# Fitting a minibinder to an anti-sigma factor antagonist

The surface covered on this anti-sigma factor antagonist from Desulfocurvibacter africanus was formed by helices and short loops, with hydrophobic side chains bordered by charged ones. An 80-residue minibinder lay across it, mainly through its first and third helices.

Target sequence: MDMEDRKENGRLVIRVSGRLDSATAPRFEERLMAAISGGEKRIAVNFESLEYISSAGLRVLLKAARELKTAGGGLALCCMRDYIREVFDLSGFVSIIPVVATEGEALNKIG

Starting binder: PPPAPDDDARRARLLRQIRRGQNRFLRRLLNEGADDEEFKAAARQLKRLFKEFARVARRLGDGPRARIARFLIQFVDPYV

Here is the predicted structure of the unmutated complex.
């Protein structure tokens, strides 16, 4: 699993590649929590190159969404491949975290 | 086993039940970190619904959704 960060007009964009499973989810969680502790309130996660997500990965996203909501900000996810999108559709996560087609849309959603 | 005549309707009904249960469950989990008996009962209900959905999806030849439903049983299981 690889992660690349950048800032876009005061918003953090993280691109995640590979697999979010029980072996890699702790690194993703550490990165998100460090960003939130450092004051980031608006985060977009680009899943264009994400190949797999486990229940551990879903829990990290839920925690980040909770923390960002508490901080008055938000989380949005984008660019999911078909299988990944089906996980979010069937799990119902689309009802609590914005899932959109593009990074631009994600940035718009988080303000 | 082959699809039954009502499996399409059963899948649609199960999906509606899952969506209603998920809205309560995920909203509680996102906002409150709940662990009371009402929350656990909602988790048990979702687990039952995902099990039945996986069986119906498999009968309909929807392997990808059957696999996702079984995966979501694992997601819900710590809260039961």
């Amino acid at each position: 699993m690889d992660m690349e960060d950048r800032k876009e007009n005061g918003r953090l964009v993280i691109r995640v590649s590979g697999r979010l499973d029980s072996a890699t989810a702790p690194r993703f969680e550490e990165r998100l929590m460090a960003a939130i502790s450092g004051g980031e309130k608006r985060i977009a996660v680009n899943f264009e190159s994400l190949e797999y997500i486990s229940s551990a990965g879903l829990r990290v996203l839920l925690k980040a969404a909770r923390e960002l909501k508490t901080a008055g900000g938000g989380l949005a996810l984008c660019c999911m491949r078909d299988y990944i999108r089906e996980v979010f559709d069937l799990s119902g996560f689309v009802s609590i975290i914005p899932v959109v087609a593009t990074e631009g849309e994600a940035l718009n959603k988080i303000g | 086993p082959p699809p039954a005549p009502d499996d399409d309707a059963r899948r649609a009904r199960l999906l509606r039940q899952i969506r209603r249960g998920q809205n309560r469950f995920l909203r509680r989990l996102l906002n409150e970190g709940a662990d009371d008996e009402e929350f656990k009962a909602a988790a048990r209900q979702l687990k039952r619904l995902f099990k039945e959905f996986a069986r119906v999806a498999r009968r309909l030849g929807d392997g990808p959704r059957a696999r996702i439903a079984r995966f979501l049983i694992q997601f819900v299981d710590p809260y039961v």

All structures and effects here came from computational prediction, and real binding may differ. Each mutant was compared with the template, the best design up to that point. Changes always refer to binder residues.

## L29V

L29, in helix 1, rested against target L62, and its backbone hydrogen-bonded to target R66. With valine there, the binder was predicted to bind more weakly. V29 kept both contacts, but the backbone of binder F75 lost its hydrogen bond to target R59, so the shorter side chain may have altered how the binder sat.

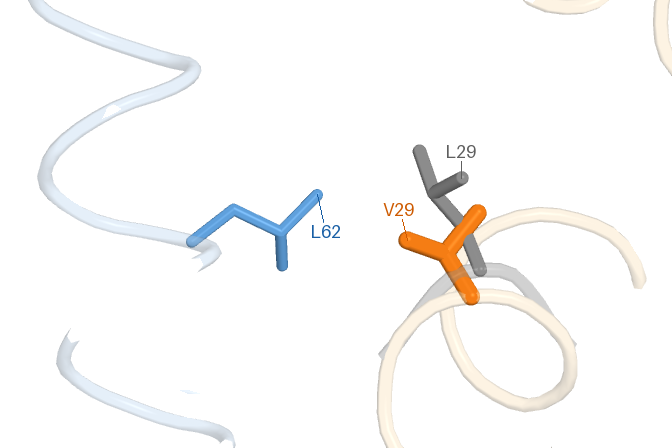
L29V beside target L62, with the old side chain gray, the new one orange and target residues blue. In every panel, a dashed line is a polar contact in that particular model; the description keeps to bonds found in a majority of the models.

## L15F+L30I+L72Y+F75Y

In helix 1, L15 grazed target L90, and L30 contacted L62, A65, R66 and I96. In helix 3, L72 lay on target L90 and S91, and F75 on S55, L58, R59 and F93. The modelled interaction got much weaker.

F15 settled on target L90 and Y72 hydrogen-bonded to V87 and S91, but I30 left L62 and R66, and Y75 left S55 and F93. Binder Q22 also lost its hydrogen bonds. Fitting hydroxyl groups into largely nonpolar surroundings may have displaced good contacts.

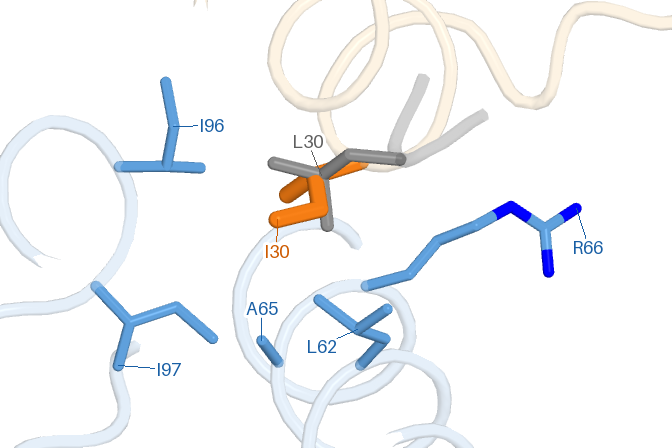
L30I with target L62, A65, R66, I96 and I97.

## N23Y+L29V

N23, in helix 1, had no lasting contact, while L29 met target L62 and R66. The pair was expected to reduce affinity. Y23 only brushed target S95, and the backbones of V29 and binder F75 lost their hydrogen bonds to R66 and R59. Tyrosine apparently offered too little to offset L29V.

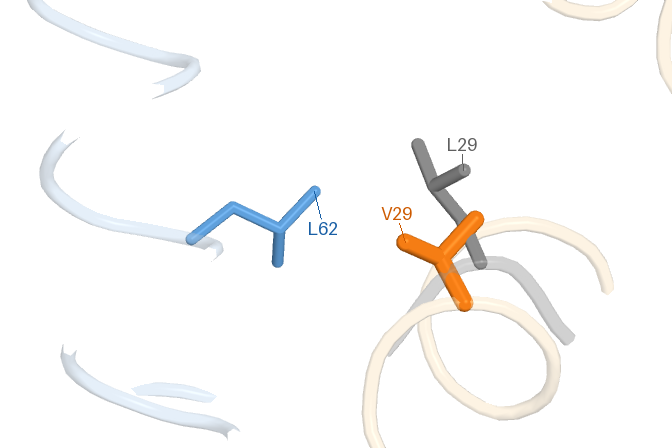
L29V next to target L62.

## R67Q

R67, in helix 3, made no persistent contact with the target. Replacing it left predicted affinity essentially unchanged, and the template was retained. Q67 was equally unengaged, suggesting that this charge mattered little to recognition.

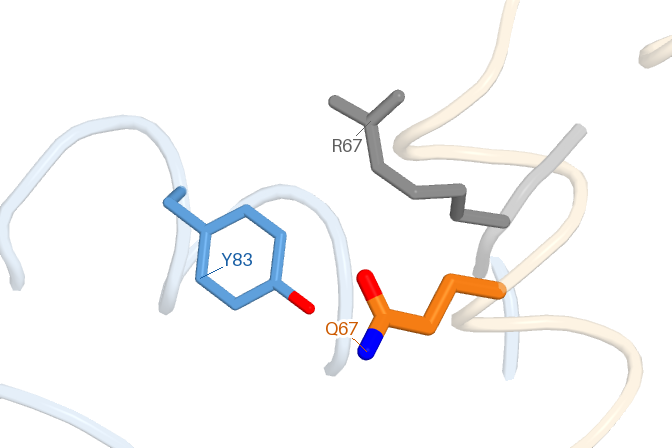
R67Q and target Y83.

## L15R+L26N+L72F+Q74N

L26, in helix 1, covered target G92, F93 and I96, and L72 contacted L90 and S91. L15 and Q74 lightly touched target L90 and R59, respectively. This mutant was predicted to bind far more weakly, and it could not be placed reliably on the target. A polar amide facing hydrophobic F93 and I96 was a plausible liability, though any of the changes could have contributed.

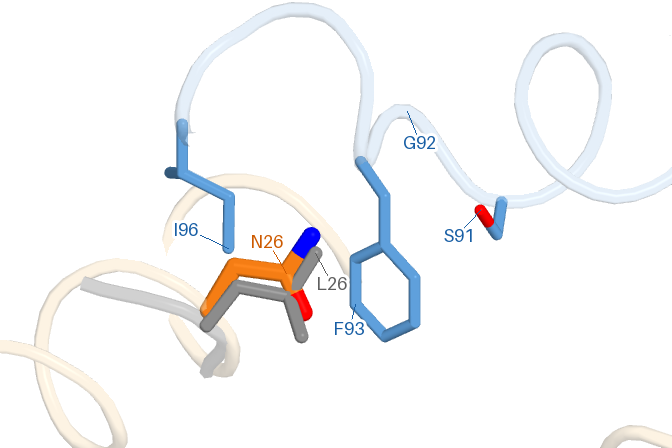
L26N with target S91, G92, F93 and I96.

## Q22R+L26M+L30F+F50L

Q22, in helix 1, hydrogen-bonded to the target backbone at L90 and S91. L26 covered the patch around target F93, L30 lay between L62 and I96, and F50, in helix 2, skimmed L90. Together the changes weakened the modelled interaction.

R22 bonded to the target backbone at D89 and L90, M26 kept leucine's partners, and F30 also reached K69. However, L50 and binder F53 both lost touch with target L90. That retreat of helix 2 may have outweighed the gains.

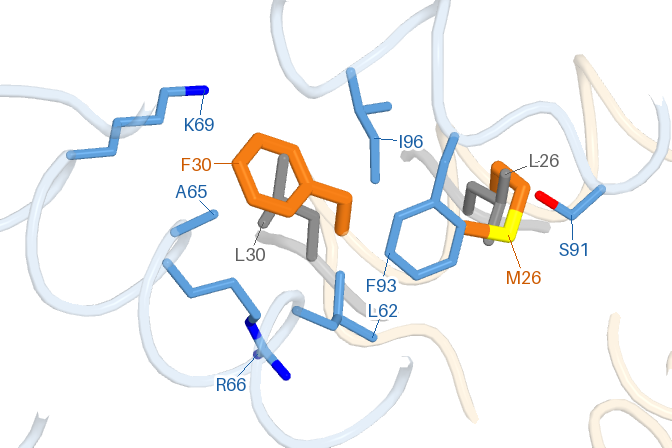
L30F and L26M among target L62, A65, R66, K69, S91, F93 and I96.

## L29V+F71T

L29 contacted target L62 and R66, while the ring of F71, in helix 3, lay against S54, S55, L58 and V87. The mutant was predicted to bind more tightly and became the template.

V29 kept only target L62, and T71 only S54. Since L29V alone had been unfavorable, the gain pointed to F71T, at least in this pairing. A small polar residue may have suited the serine-bearing edge better than a bulky ring, despite touching less of it.

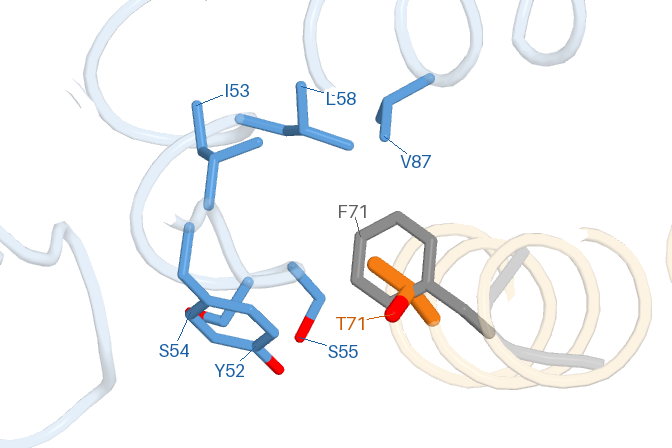
F71T with target Y52, I53, S54, S55, L58 and V87.

## Q74Y+F75L

In the new template, the backbone of Q74 hydrogen-bonded to target R59, and F75 spanned S55, L58, R59, L62 and F93. These changes were expected to reduce affinity. Y74 preserved the bond, but L75 reached only target L58 and F93, and binder V29 slipped off L62. Leucine probably filled this broad site less well than phenylalanine.

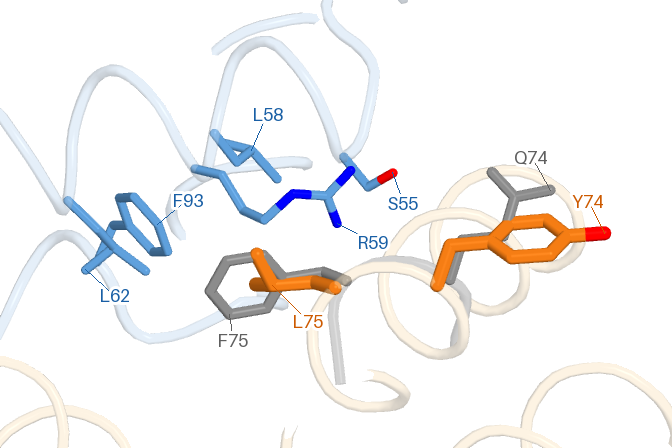
F75L and Q74Y with target S55, L58, R59, L62 and F93.

## L30Y+A69Q

L30 sat among target L62, A65, R66 and I96, and binder A69, in helix 3, just reached target L90. Predicted binding became weaker.

Y30 added target K69 and a backbone hydrogen bond to R66, while Q69 remained marginal. Binder L15 and I18 moved onto target L90, but I68 left it and V29 left L62. These mixed shifts did not reveal which change was responsible.

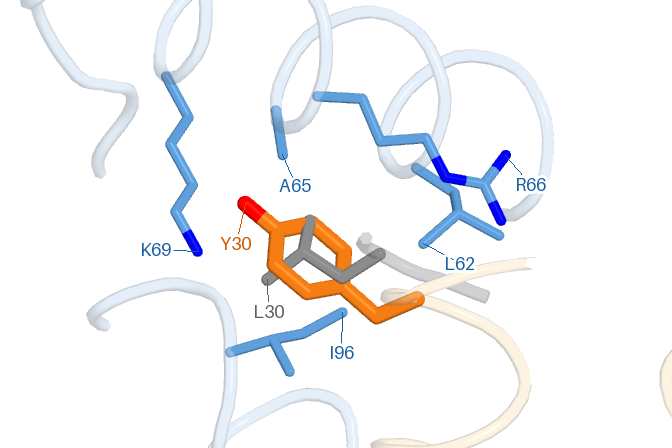
L30Y with target L62, A65, R66, K69 and I96.

## E32D+I68R

E32, in the loop after helix 1, had no stable partner, whereas I68, in helix 3, nestled among target Y83, E86, V87 and L90. A large reduction in affinity was predicted. D32 stayed unengaged, and R68 formed a salt bridge with target E86 but lost L90. The ion pair likely could not repay the cost of putting a charge in a mostly hydrophobic site.

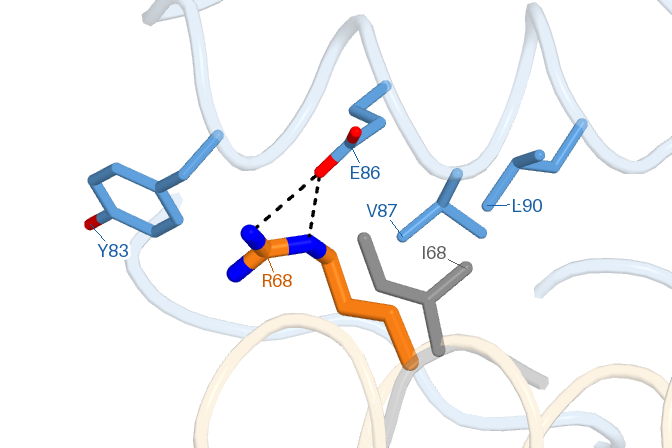
I68R with target Y83, E86, V87 and L90.

## Q22Y+V29Y+F75Y+Y79L

Q22 bonded to the target backbone at L90 and S91, V29 contacted L62, F75 filled the site around L58 and F93, and Y79, in helix 3, grazed L62. The modelled interaction got far weaker, with no dependable binding arrangement. The added tyrosines may have crowded the interface, but there were no reliable contacts to confirm this.

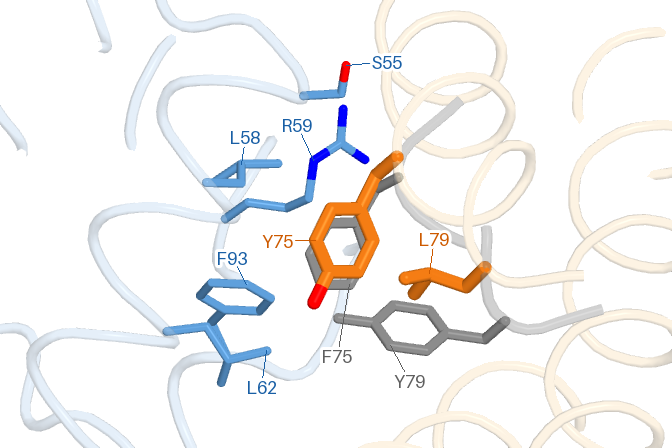
F75Y and Y79L with target S55, L58, R59, L62 and F93.

## L26F+I68F

L26 lay over target G92, F93 and I96, and I68 against Y83, E86, V87 and L90. With both made aromatic, the binder was predicted to bind much more weakly. F26 added target S91, but F68 lost Y83 and L90. Hydrophobicity alone seemed insufficient, as rigid rings may have fitted poorly where branched side chains had sat.

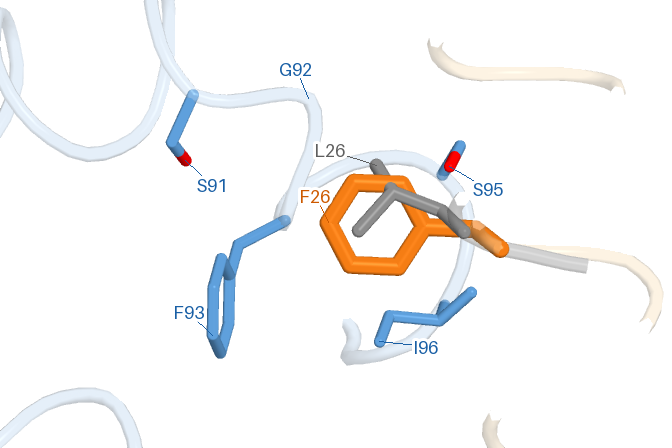
L26F with target S91, G92, F93, S95 and I96.

## L30F

L30 still contacted target L62, A65, R66 and I96. On its own, this change was expected to enhance affinity, and it was carried forward.

F30 kept those partners, reached target K69 and hydrogen-bonded to R66 through its backbone. Binder L15, R19 and Q22 moved onto target L90 as F53 and I68 left it, and N31 lost its bond to K69. The ring probably covered more of the nonpolar stems of R66 and K69. The earlier mutants with a ring here had carried other changes, which may have masked this benefit, and tyrosine had also brought a hydroxyl.

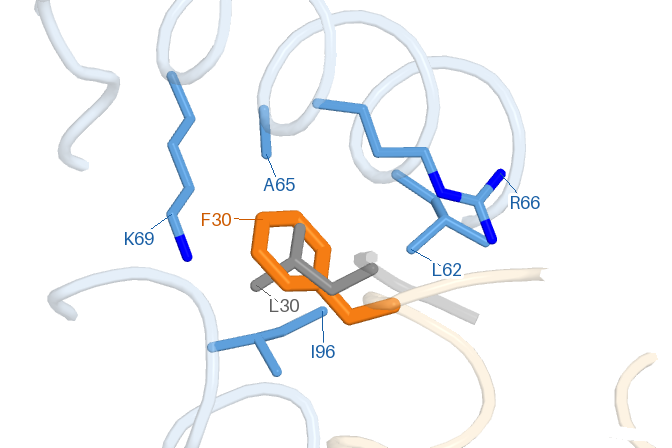
L30F with target L62, A65, R66, K69 and I96.

## R19A+Q22Y+R27Y+F50Y

R19, in helix 1, leaned on target L90, and Q22 contacted L90 and S91, bonding to the L90 backbone. R27 brushed target S95 and I96, and F50 brushed L90. The modelled interaction got weaker.

Y22 extended to target G92 and Y50 took over the bond to L90, but A19 and Y27 held no steady contact. Binder L15 and N23 also disengaged, so a looser helix 1 may have been the cost.

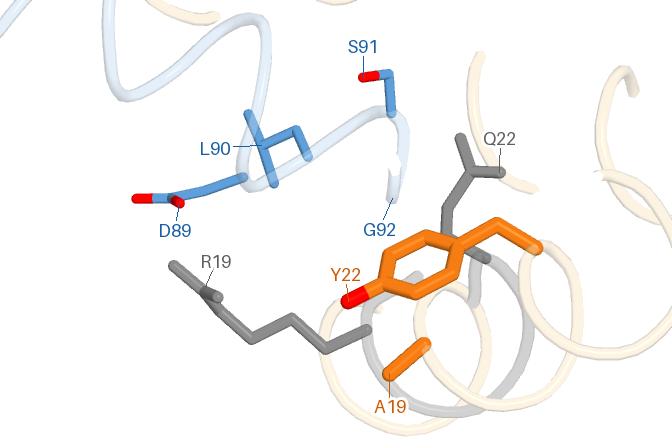
Q22Y and R19A with target D89, L90, S91 and G92.

## Q22M+N23T+L26V+N31A

Along helix 1, Q22 hydrogen-bonded to target L90 and N23 to S95, L26 covered S91, G92, F93 and I96, and N31 lightly touched K69. Tighter binding was predicted, and all four changes entered the template.

M22 lay on target S91, T23 skimmed G92 and S95, V26 kept G92, F93 and I96, and A31 made no lasting contact. Binder R27 gained target S95, and I68 regained L90. A more compact, less polar face may have seated better despite the lost hydrogen bonds, although no single change could be credited.

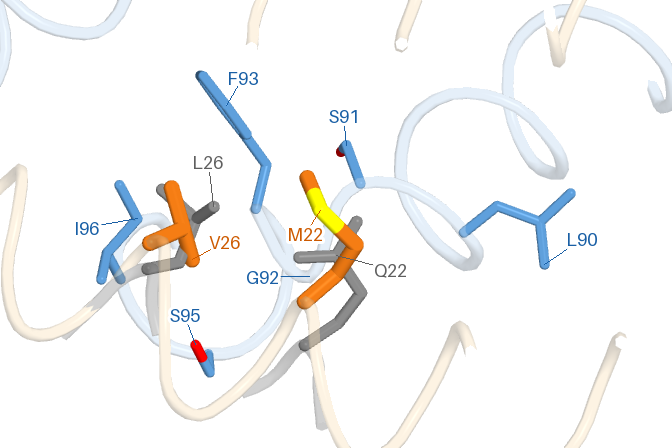
L26V and Q22M with target L90, S91, G92, F93, S95 and I96.

## V26T+Q74A

V26 covered target G92, F93 and I96, while Q74 grazed S55 and R59. The pair was expected to reduce affinity sharply.

The backbone of A74 bonded to target R59, but T26 retained only I96. The binder shifted, with R19 leaving target L90, R27 leaving S95 and F30 losing its bond to R66. Threonine resembles valine in shape, so its hydroxyl on a hydrophobic patch was the likelier cause.

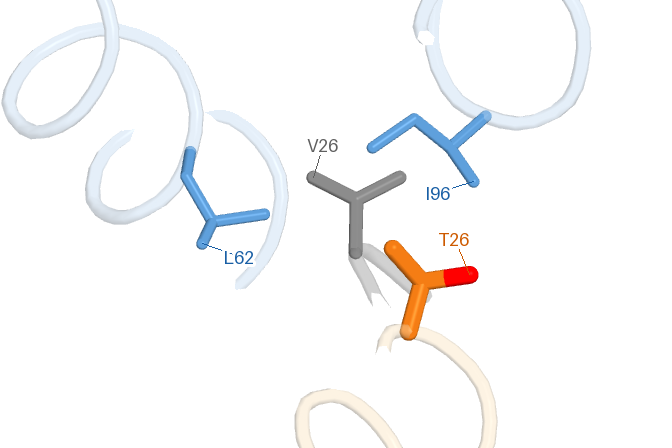
V26T with target L62 and I96, the old binder overlaid on the new pose.

## What the predictions favored

The best design carried Q22M+N23T+L26V+L29V+L30F+N31A+F71T. It was predicted to bind far more tightly than the starting binder, with a confidently modelled interface.

Final binder: PPPAPDDDARRARLLRQIRRGMTRFVRRVFAEGADDEEFKAAARQLKRLFKEFARVARRLGDGPRARIARTLIQFVDPYV

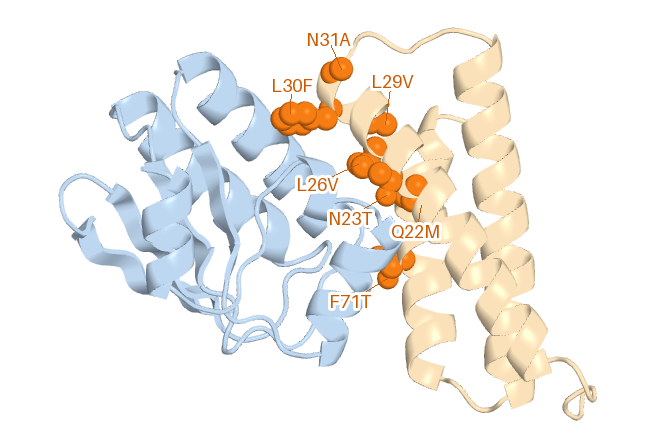
The final complex, with the target pale blue, the binder pale orange and side chains that differ from the start as orange spheres.

The predictions favored hydrophobic side chains matched in shape to each site. On binder helix 1, that meant a compact aliphatic residue at 26 over target G92, F93 and I96, and phenylalanine at 30 between L62, I96 and the stems of R66 and K69. On helix 3, it meant isoleucine at 68 against target Y83, V87 and L90, leucine at 72 on L90 and S91, and phenylalanine at 75 by L58, R59 and F93.

Around this core, the models favored small, polar threonine at 71 beside target S54 and accepted methionine at 22 on S91. Salt bridges joined binder R65 to target E86 and binder E32 to target R66.

Most warnings came from combined changes and were therefore tentative. The predictions argued against polar or bulkier residues at 26, a charge or ring at 68, tyrosine at 72, and leucine or tyrosine at 75, even where these brought an extra hydrogen bond or salt bridge.